User: The target is FlgN protein, with this sequence: MRELADVLRDELAVLQELLAVGRQEQEALMTDDLAGIQAATGRKEELARRLAALEEERQQVMGASPETSVAGAPASRERGRDDDEINRLRDSLRQAVREFQEVNETNRLLARQSLVYVQKMLSLLLPKGVSTGIMDRLV

The starting minibinder is: MSRKEAIERLLERALALILALEDDDPRAAIDDEDGDGDGDSEAERRYLETLRERRREVEELMKEVLDQ

Here is the predicted structure of the unmutated complex.
Amino acid sequence: MRELADVLRDELAVLQELLAVGRQEQEALMTDDLAGIQAATGRKEELARRLAALEEERQQVMGASPETSVAGAPASRERGRDDDEINRLRDSLRQAVREFQEVNETNRLLARQSLVYVQKMLSLLLPKGVSTGIMDRLV
Amino acid sequence: MSRKEAIERLLERALALILALEDDDPRAAIDDEDGDGDGDSEAERRYLETLRERRREVEELMKEVLDQ
């Protein structure tokens, strides 16, 4: 059984790696680097599975500690130091999540714009009467 | 480049973009940091279902083009 701080440190490391991959994806989207987009998607899937496993572990560790589930309980001096590290890790996680959300939102916009462009080009090249969800509507 | 090759490249790009959009939310693995997002889960589920349908349609068209 691992301590909460160990799980949070691992979550932060995975999330920071997700952020780096998100920035690589953004560059690939802006330069039409198809191999780069595919590599980023594959890497994000791997990191998401690792993060989901860490999140499940965090919930088990938090469920096993009554002190973390009791609202308003005063902390001891010794637990105050541990709580300070936990709070710093939680703050770092929140910041990393916000940064990833911003990168991800931009990447979703870029991907949707690219998909609209691809749909328009396909409509010009495909025979009349061929129908797809991409050809019919992207709105 | 031939018309067939252009269509194939556009379909490959569409598939990569759709897959990227499908896998774009690892936040579901980090619950309770913010607590927002409950109100949007039905809309997000419908969006993901739409993307999966479009992916299948692209895959079918790629198969048809390659069989030419």

Reply: Every structure and binding outcome here is a prediction from a modelled interface, not a measurement.

User: If we make L11F in the binder, do we lose predicted affinity?

Reply: No, predicted affinity is kept. Leu11, in the binder's first helix, rests against target Leu122. Phe11 keeps that contact and reaches target Leu126, which binder Val65 now also meets. The added contact brings no clear benefit, so the starting sequence remains the working design.

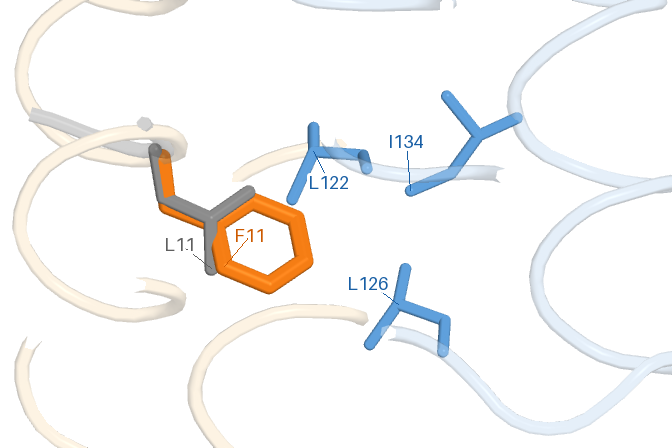
L11F beside target Leu122, Leu126 and Ile134, with the old side chain gray, the new one orange and target residues blue. The close-ups each come from a single predicted structure, whose polar contacts are dashed; the discussion ignores those that don't recur across predictions.

User: I'm curious whether E33Q leaves the target bound more firmly in the model than the working design does.

Reply: No, just as firmly in the model. Neither Glu33 nor Gln33, in the binder's loop, makes lasting contact with the target. Elsewhere, binder Arg13 gains a hydrogen bond to the target backbone, while binder Arg54 loses one and Ile30 loses its packing. Glu33 stays.

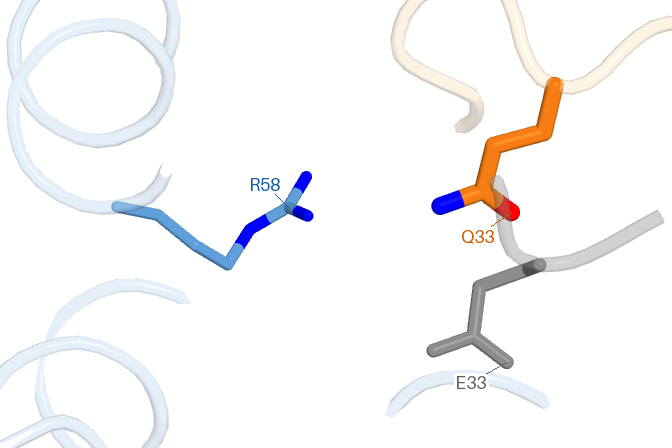
E33Q near target Arg58, with the old binder laid onto the new pose.

User: Label the P26F variant as gain, loss or neutral for predicted binding.

Reply: Neutral, as predicted. Pro26 in the binder's loop only grazes target Ala48 and Phe100. Phe26 settles against Ala48, but binder Asp23 and Ile30 lose their packing with target Glu45 and Leu15, respectively. These effects may cancel, and the change is not kept.

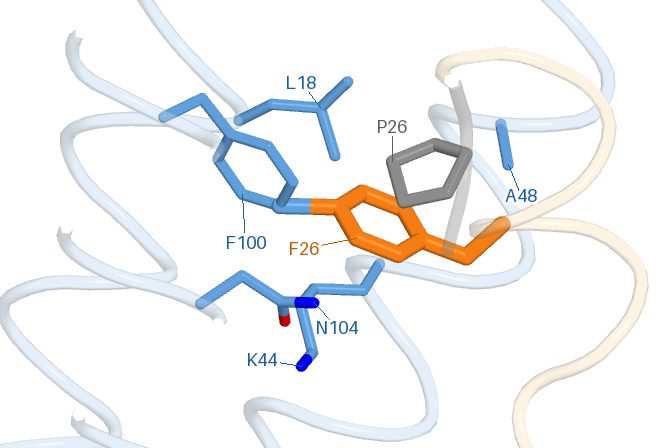
P26F among target Leu18, Lys44, Ala48, Phe100 and Asn104.

User: True or false: compared with the working design, R27I changes predicted binding very little.

Reply: False; predicted binding improves. Arg27 in the binder's loop has no stable partner on the target, whereas Ile27 nestles among target Leu15, Leu51, Val97 and Phe100. A branched hydrocarbon probably suits this nonpolar patch better than a charged group that is costly to bury. Binder Pro26 also gains contact with target Lys44, and binder Ile30 with target Glu55. R27I enters the working design.

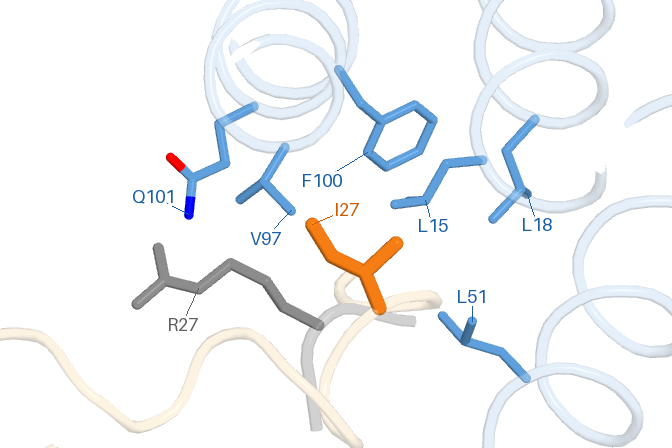
R27I with target Leu15, Leu18, Leu51, Val97 and Phe100.

User: Does D24S help or hurt predicted binding?

Reply: Neither, by prediction. In the working design, loop residue Asp24 forms a salt bridge with target Arg108, lies against it, and makes a backbone hydrogen bond to target Asn104. Ser24 merely brushes Arg108, suggesting that these interactions add little net benefit. Asp24 stays.

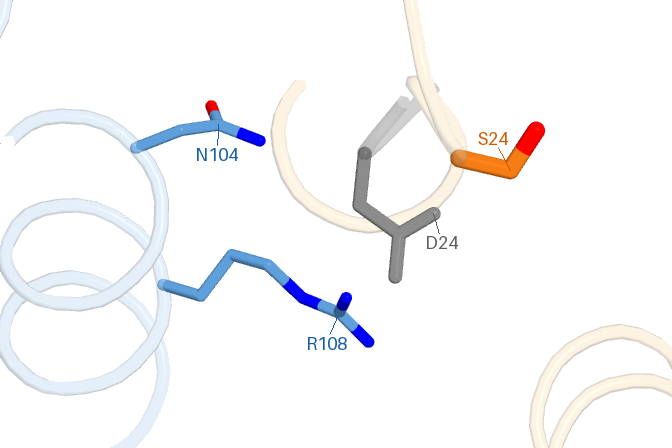
D24S beside target Asn104 and Arg108.

User: Does the A16D variant weaken or strengthen the modelled association with the target?

Reply: It greatly weakens the modelled association. Ala16, in the binder's first helix, sits just within reach of target Leu34, Ile37 and Gln38. With Asp16, the binder cannot be placed reliably, so there are no new contacts to interpret. A plausible cause is that a carboxylate loses its surrounding water in a tight, largely nonpolar spot. The change is dropped.

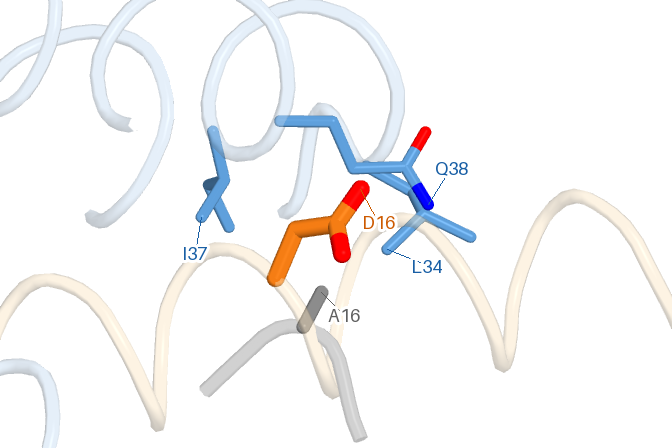
A16D near target Leu34, Ile37 and Gln38, with the variant laid onto the earlier design's pose.

User: If we make D24T, do we lose predicted affinity?

Reply: No, predicted affinity holds. Thr24 in the binder's loop retains the backbone hydrogen bond to target Asn104 and the packing against target Arg108, but lacks the salt bridge. The negative charge again looks dispensable, and the working design is unchanged.

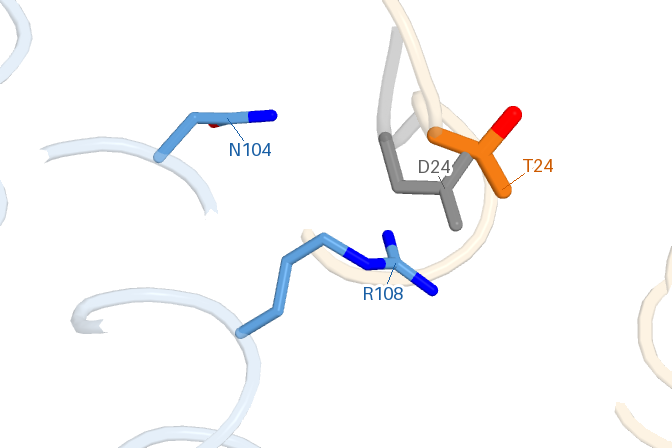
D24T beside target Asn104 and Arg108.

User: With Ile27 now in the binder, is P26F expected to leave the target bound more firmly?

Reply: No, it is expected to be bound less firmly. Binder Pro26 now fits against target Leu18, Lys44 and Phe100, while Phe26 finds no lasting contact. Binder Ile27 also loses target Leu15 and Leu51, and binder Ala29 loses target Ala52. The same change is neutral in the starting design, so the bulky ring probably becomes costly once there is a well-seated loop to disturb. Pro26 stays.

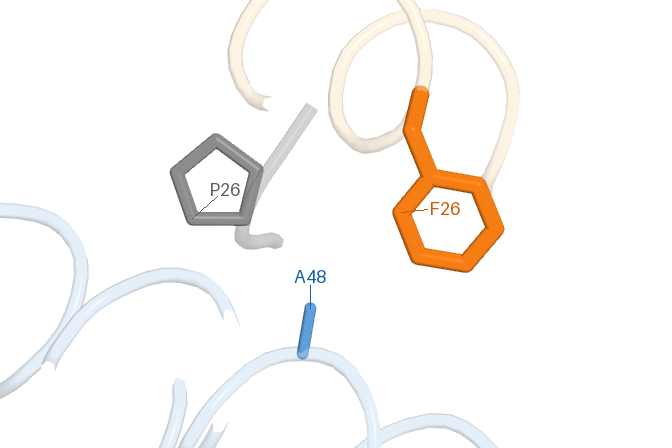
P26F near target Ala48, with the old binder laid onto the new pose.

User: Is the L11V variant a predicted gain, loss or neutral for binding?

Reply: A predicted loss. Val11 in the binder's first helix still touches target Leu122, as leucine does, and binder Ala29 and Leu61 even gain contacts, so the contacts do not explain the result. Valine's shorter reach or lower helix preference may matter. Leu11 stays.

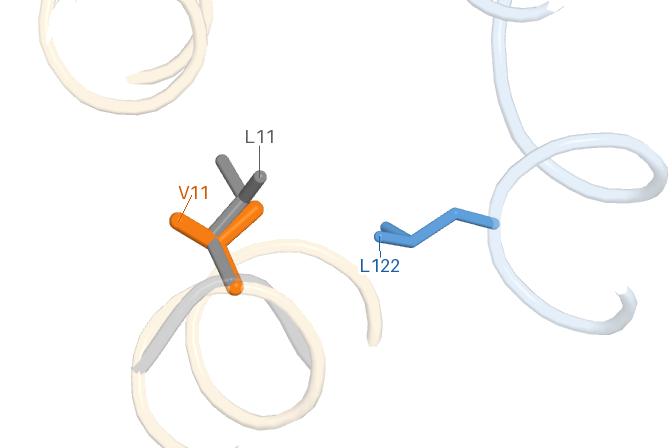
L11V beside target Leu122.

User: True or false: L10G makes very little difference to predicted binding.

Reply: True, in the prediction. Leu10 in the binder's first helix lies against target Val118, Met121 and Leu122, which Gly10 hardly reaches. Removing a nonpolar side chain and putting glycine in a helix would usually carry a cost, and the contacts do not explain this tolerance. The working design keeps Leu10.

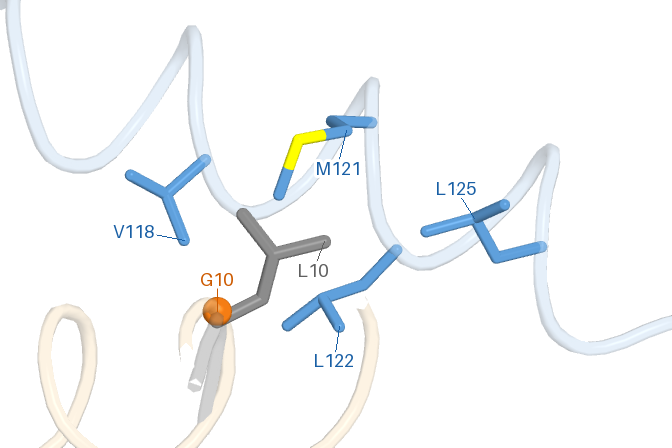
L10G with target Val118, Met121, Leu122 and Leu125.

User: Does R54A help or hurt in the model?

Reply: It helps predicted binding. Arg54, in the binder's second helix, lies against target Arg137 and hydrogen-bonds to its backbone. Ala54 instead touches target Leu138, as binder Tyr47 and Leu51 now do, while binder Glu53 meets target Ile134. Removing a long, positive side chain beside another arginine may let this end of the target settle against the helix. R54A joins R27I in the working design.

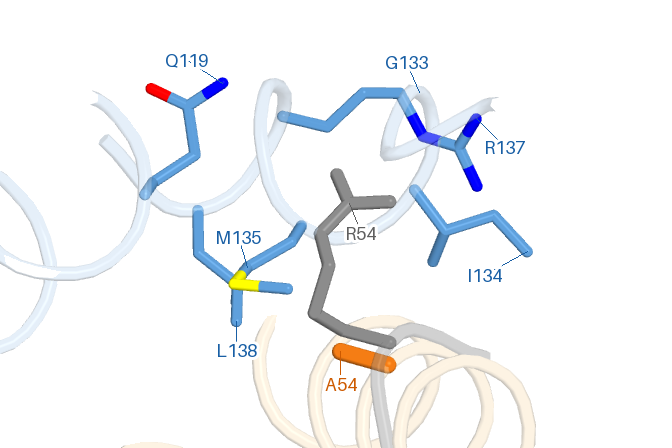
R54A with target Ile134, Met135, Arg137 and Leu138.

User: On this background, does D24S weaken or strengthen the predicted association?

Reply: It is predicted to do neither. This time, Ser24 in the binder's loop keeps the backbone hydrogen bond to target Asn104 and stays against target Arg108, with a hydrogen bond replacing the salt bridge. Binder Ile27 loses contact with target Val97. A small polar residue seems sufficient here, but the change is not kept.

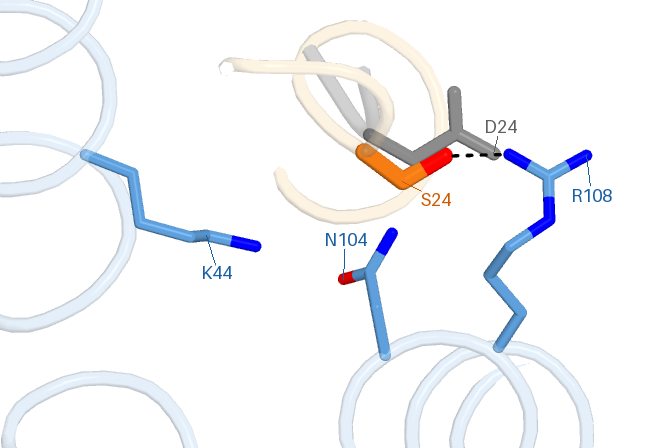
D24S with target Lys44, Asn104 and Arg108.

User: If we make R13K, does predicted affinity fall?

Reply: No, predicted affinity is kept. Like Arg13 in the binder's first helix, Lys13 touches target Asp32 and Val118 and forms a salt bridge with Asp32. Both offer a positive charge on a long chain, which probably makes them interchangeable. Arg13 stays.

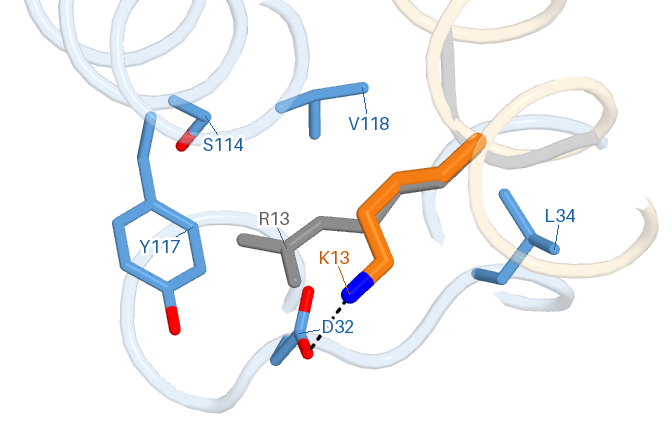
R13K among target Asp32, Leu34, Ser114, Tyr117 and Val118.

User: I'm curious whether A6R gives a firmer modelled hold on the target.

Reply: No, the modelled hold is just as firm. Ala6 in the binder's first helix only skims target Leu125, and Arg6 does no more despite its length. The position appears peripheral, and Ala6 stays.

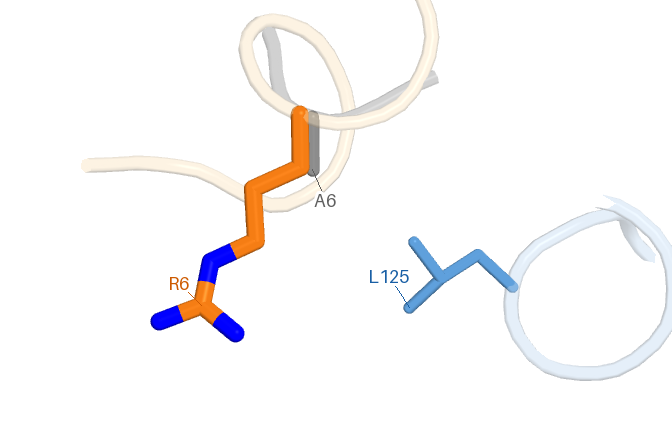
A6R beside target Leu125.

User: Label the L19R variant as gain, loss or neutral for computed binding.

Reply: Neutral, as computed. Leu19 and Arg19, in the binder's first helix, both make only glancing contact with target Thr41. The new charge can probably remain in water. The change is not carried forward.

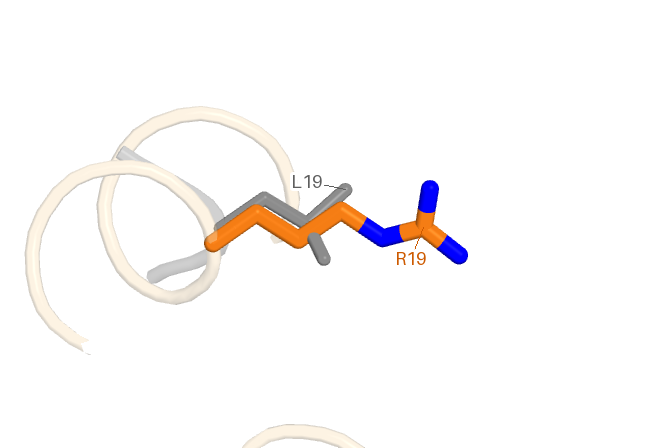
L19R, with no target residue close enough to be drawn.

User: True or false: L51M in the binder changes predicted binding very little.

Reply: False; predicted binding deteriorates. Leu51 and Met51 both meet target Leu138 from the binder's second helix, but their surroundings differ. Binder Tyr47 leaves Leu138 and hydrogen-bonds to target Arg108, while binder Ile18 picks up Leu138. Binder Glu57 loses its hydrogen bond to target Gly133, and binder Pro26 its contact with target Lys44. Branched leucine may support the local packing better than flexible methionine. Leu51 stays.

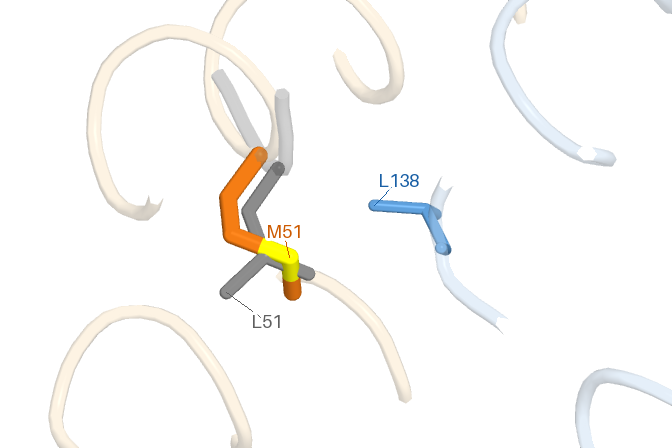
L51M beside target Leu138.

User: Does A29F help or hurt predicted binding?

Reply: Neither, in the prediction. Ala29 in the binder's loop touches target Ala52 and Glu55, and Phe29 adds target Leu51. However, binder Pro26 loses target Leu18 and Lys44, and binder Ile30 loses target Leu15. The ring seems to trade one set of contacts for another, and Ala29 stays.

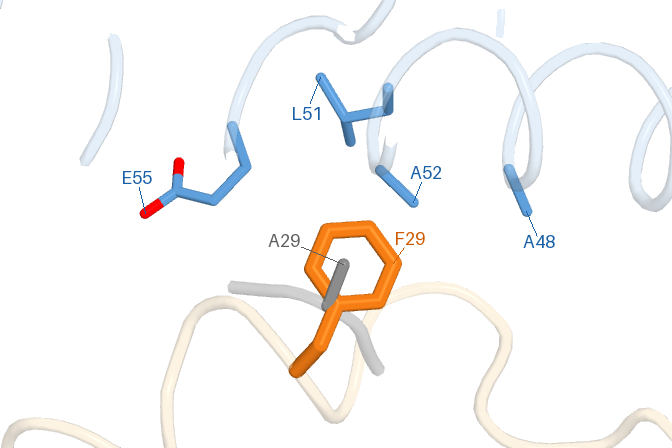
A29F with target Ala48, Leu51, Ala52 and Glu55.

User: Does the E57Q variant weaken or strengthen the modelled association?

Reply: It does neither in the model. Glu57, in the binder's second helix, hydrogen-bonds to the backbone of target Gly133, Ile134 and Met135. Gln57 bonds to the backbone of target Ser131 instead, and both lie against target Thr132 and Ile134. Either polar group seems able to engage this stretch. Glu57 stays.

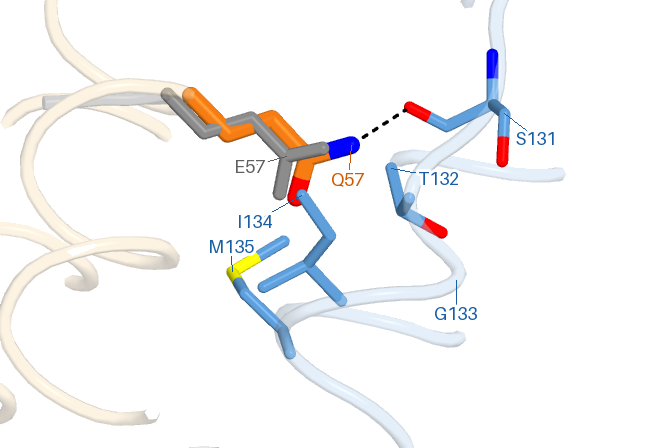
E57Q alongside target Ser131 through Met135.

User: If we make L11Y, do we lose predicted affinity?

Reply: Yes, predicted affinity falls. Tyr11 in the binder's first helix keeps target Leu122 and adds target Leu126, but binder Glu57 loses its hydrogen bonds to the backbone of target Gly133, Ile134 and Met135. Phenylalanine reaches the same leucines without penalty, so the hydroxyl may be responsible, although the two variants come from different working designs. Leu11 stays.

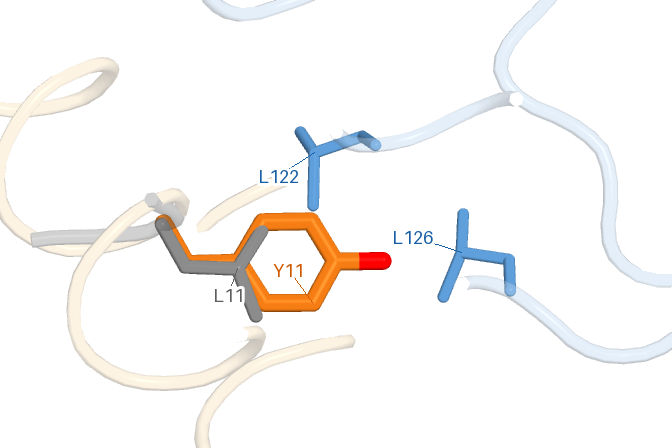
L11Y beside target Leu122 and Leu126.

User: Which design comes out best overall?

Reply: The working design with R27I and R54A is predicted to bind far better than the start, and its interface is modelled with confidence. Its sequence is: MSRKEAIERLLERALALILALEDDDPIAAIDDEDGDGDGDSEAERRYLETLREARREVEELMKEVLDQ

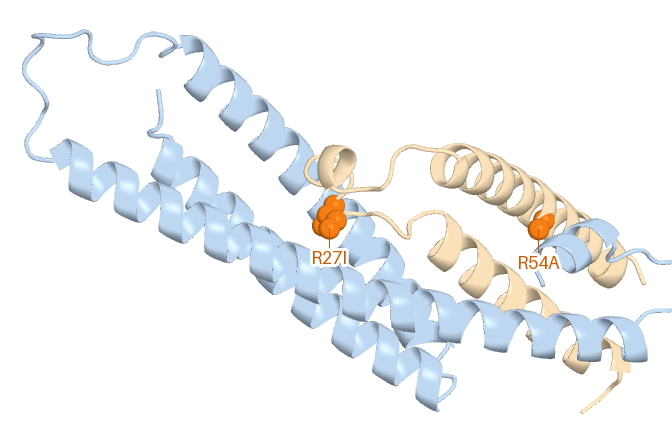
The whole final complex, with the target pale blue, the binder pale orange and the side chains changed by R27I and R54A as orange spheres.

User: What does this target want from a binder?

Reply: The predictions favor nonpolar packing in three regions. In the binder's first helix, Ile7, Leu10, Leu11, Leu17, Ile18 and Leu21 line the target from Arg108 to Leu126, although Leu10 tolerates glycine. Position 11 suits leucine or, in the starting design, phenylalanine, and either arginine or lysine at position 13 pairs with target Asp32.

In the binder's loop, they favor isoleucine at position 27 against target Leu15, Leu51, Val97 and Phe100, supported by binder Pro26 and Ile30. Position 24 accepts aspartate, serine or threonine. In the binder's second helix, they favor a small alanine at 54 and leucine at 51 around target Leu138, with glutamate or glutamine at 57 bonding to the target backbone.

They argue most strongly against aspartate at binder position 16, and also against valine or tyrosine at 11, methionine at 51, arginine at 27 or 54, and phenylalanine at 26 once Ile27 is present. Extra contact from a larger side chain is not enough to improve predicted binding, especially when other residues lose their own hold on the target.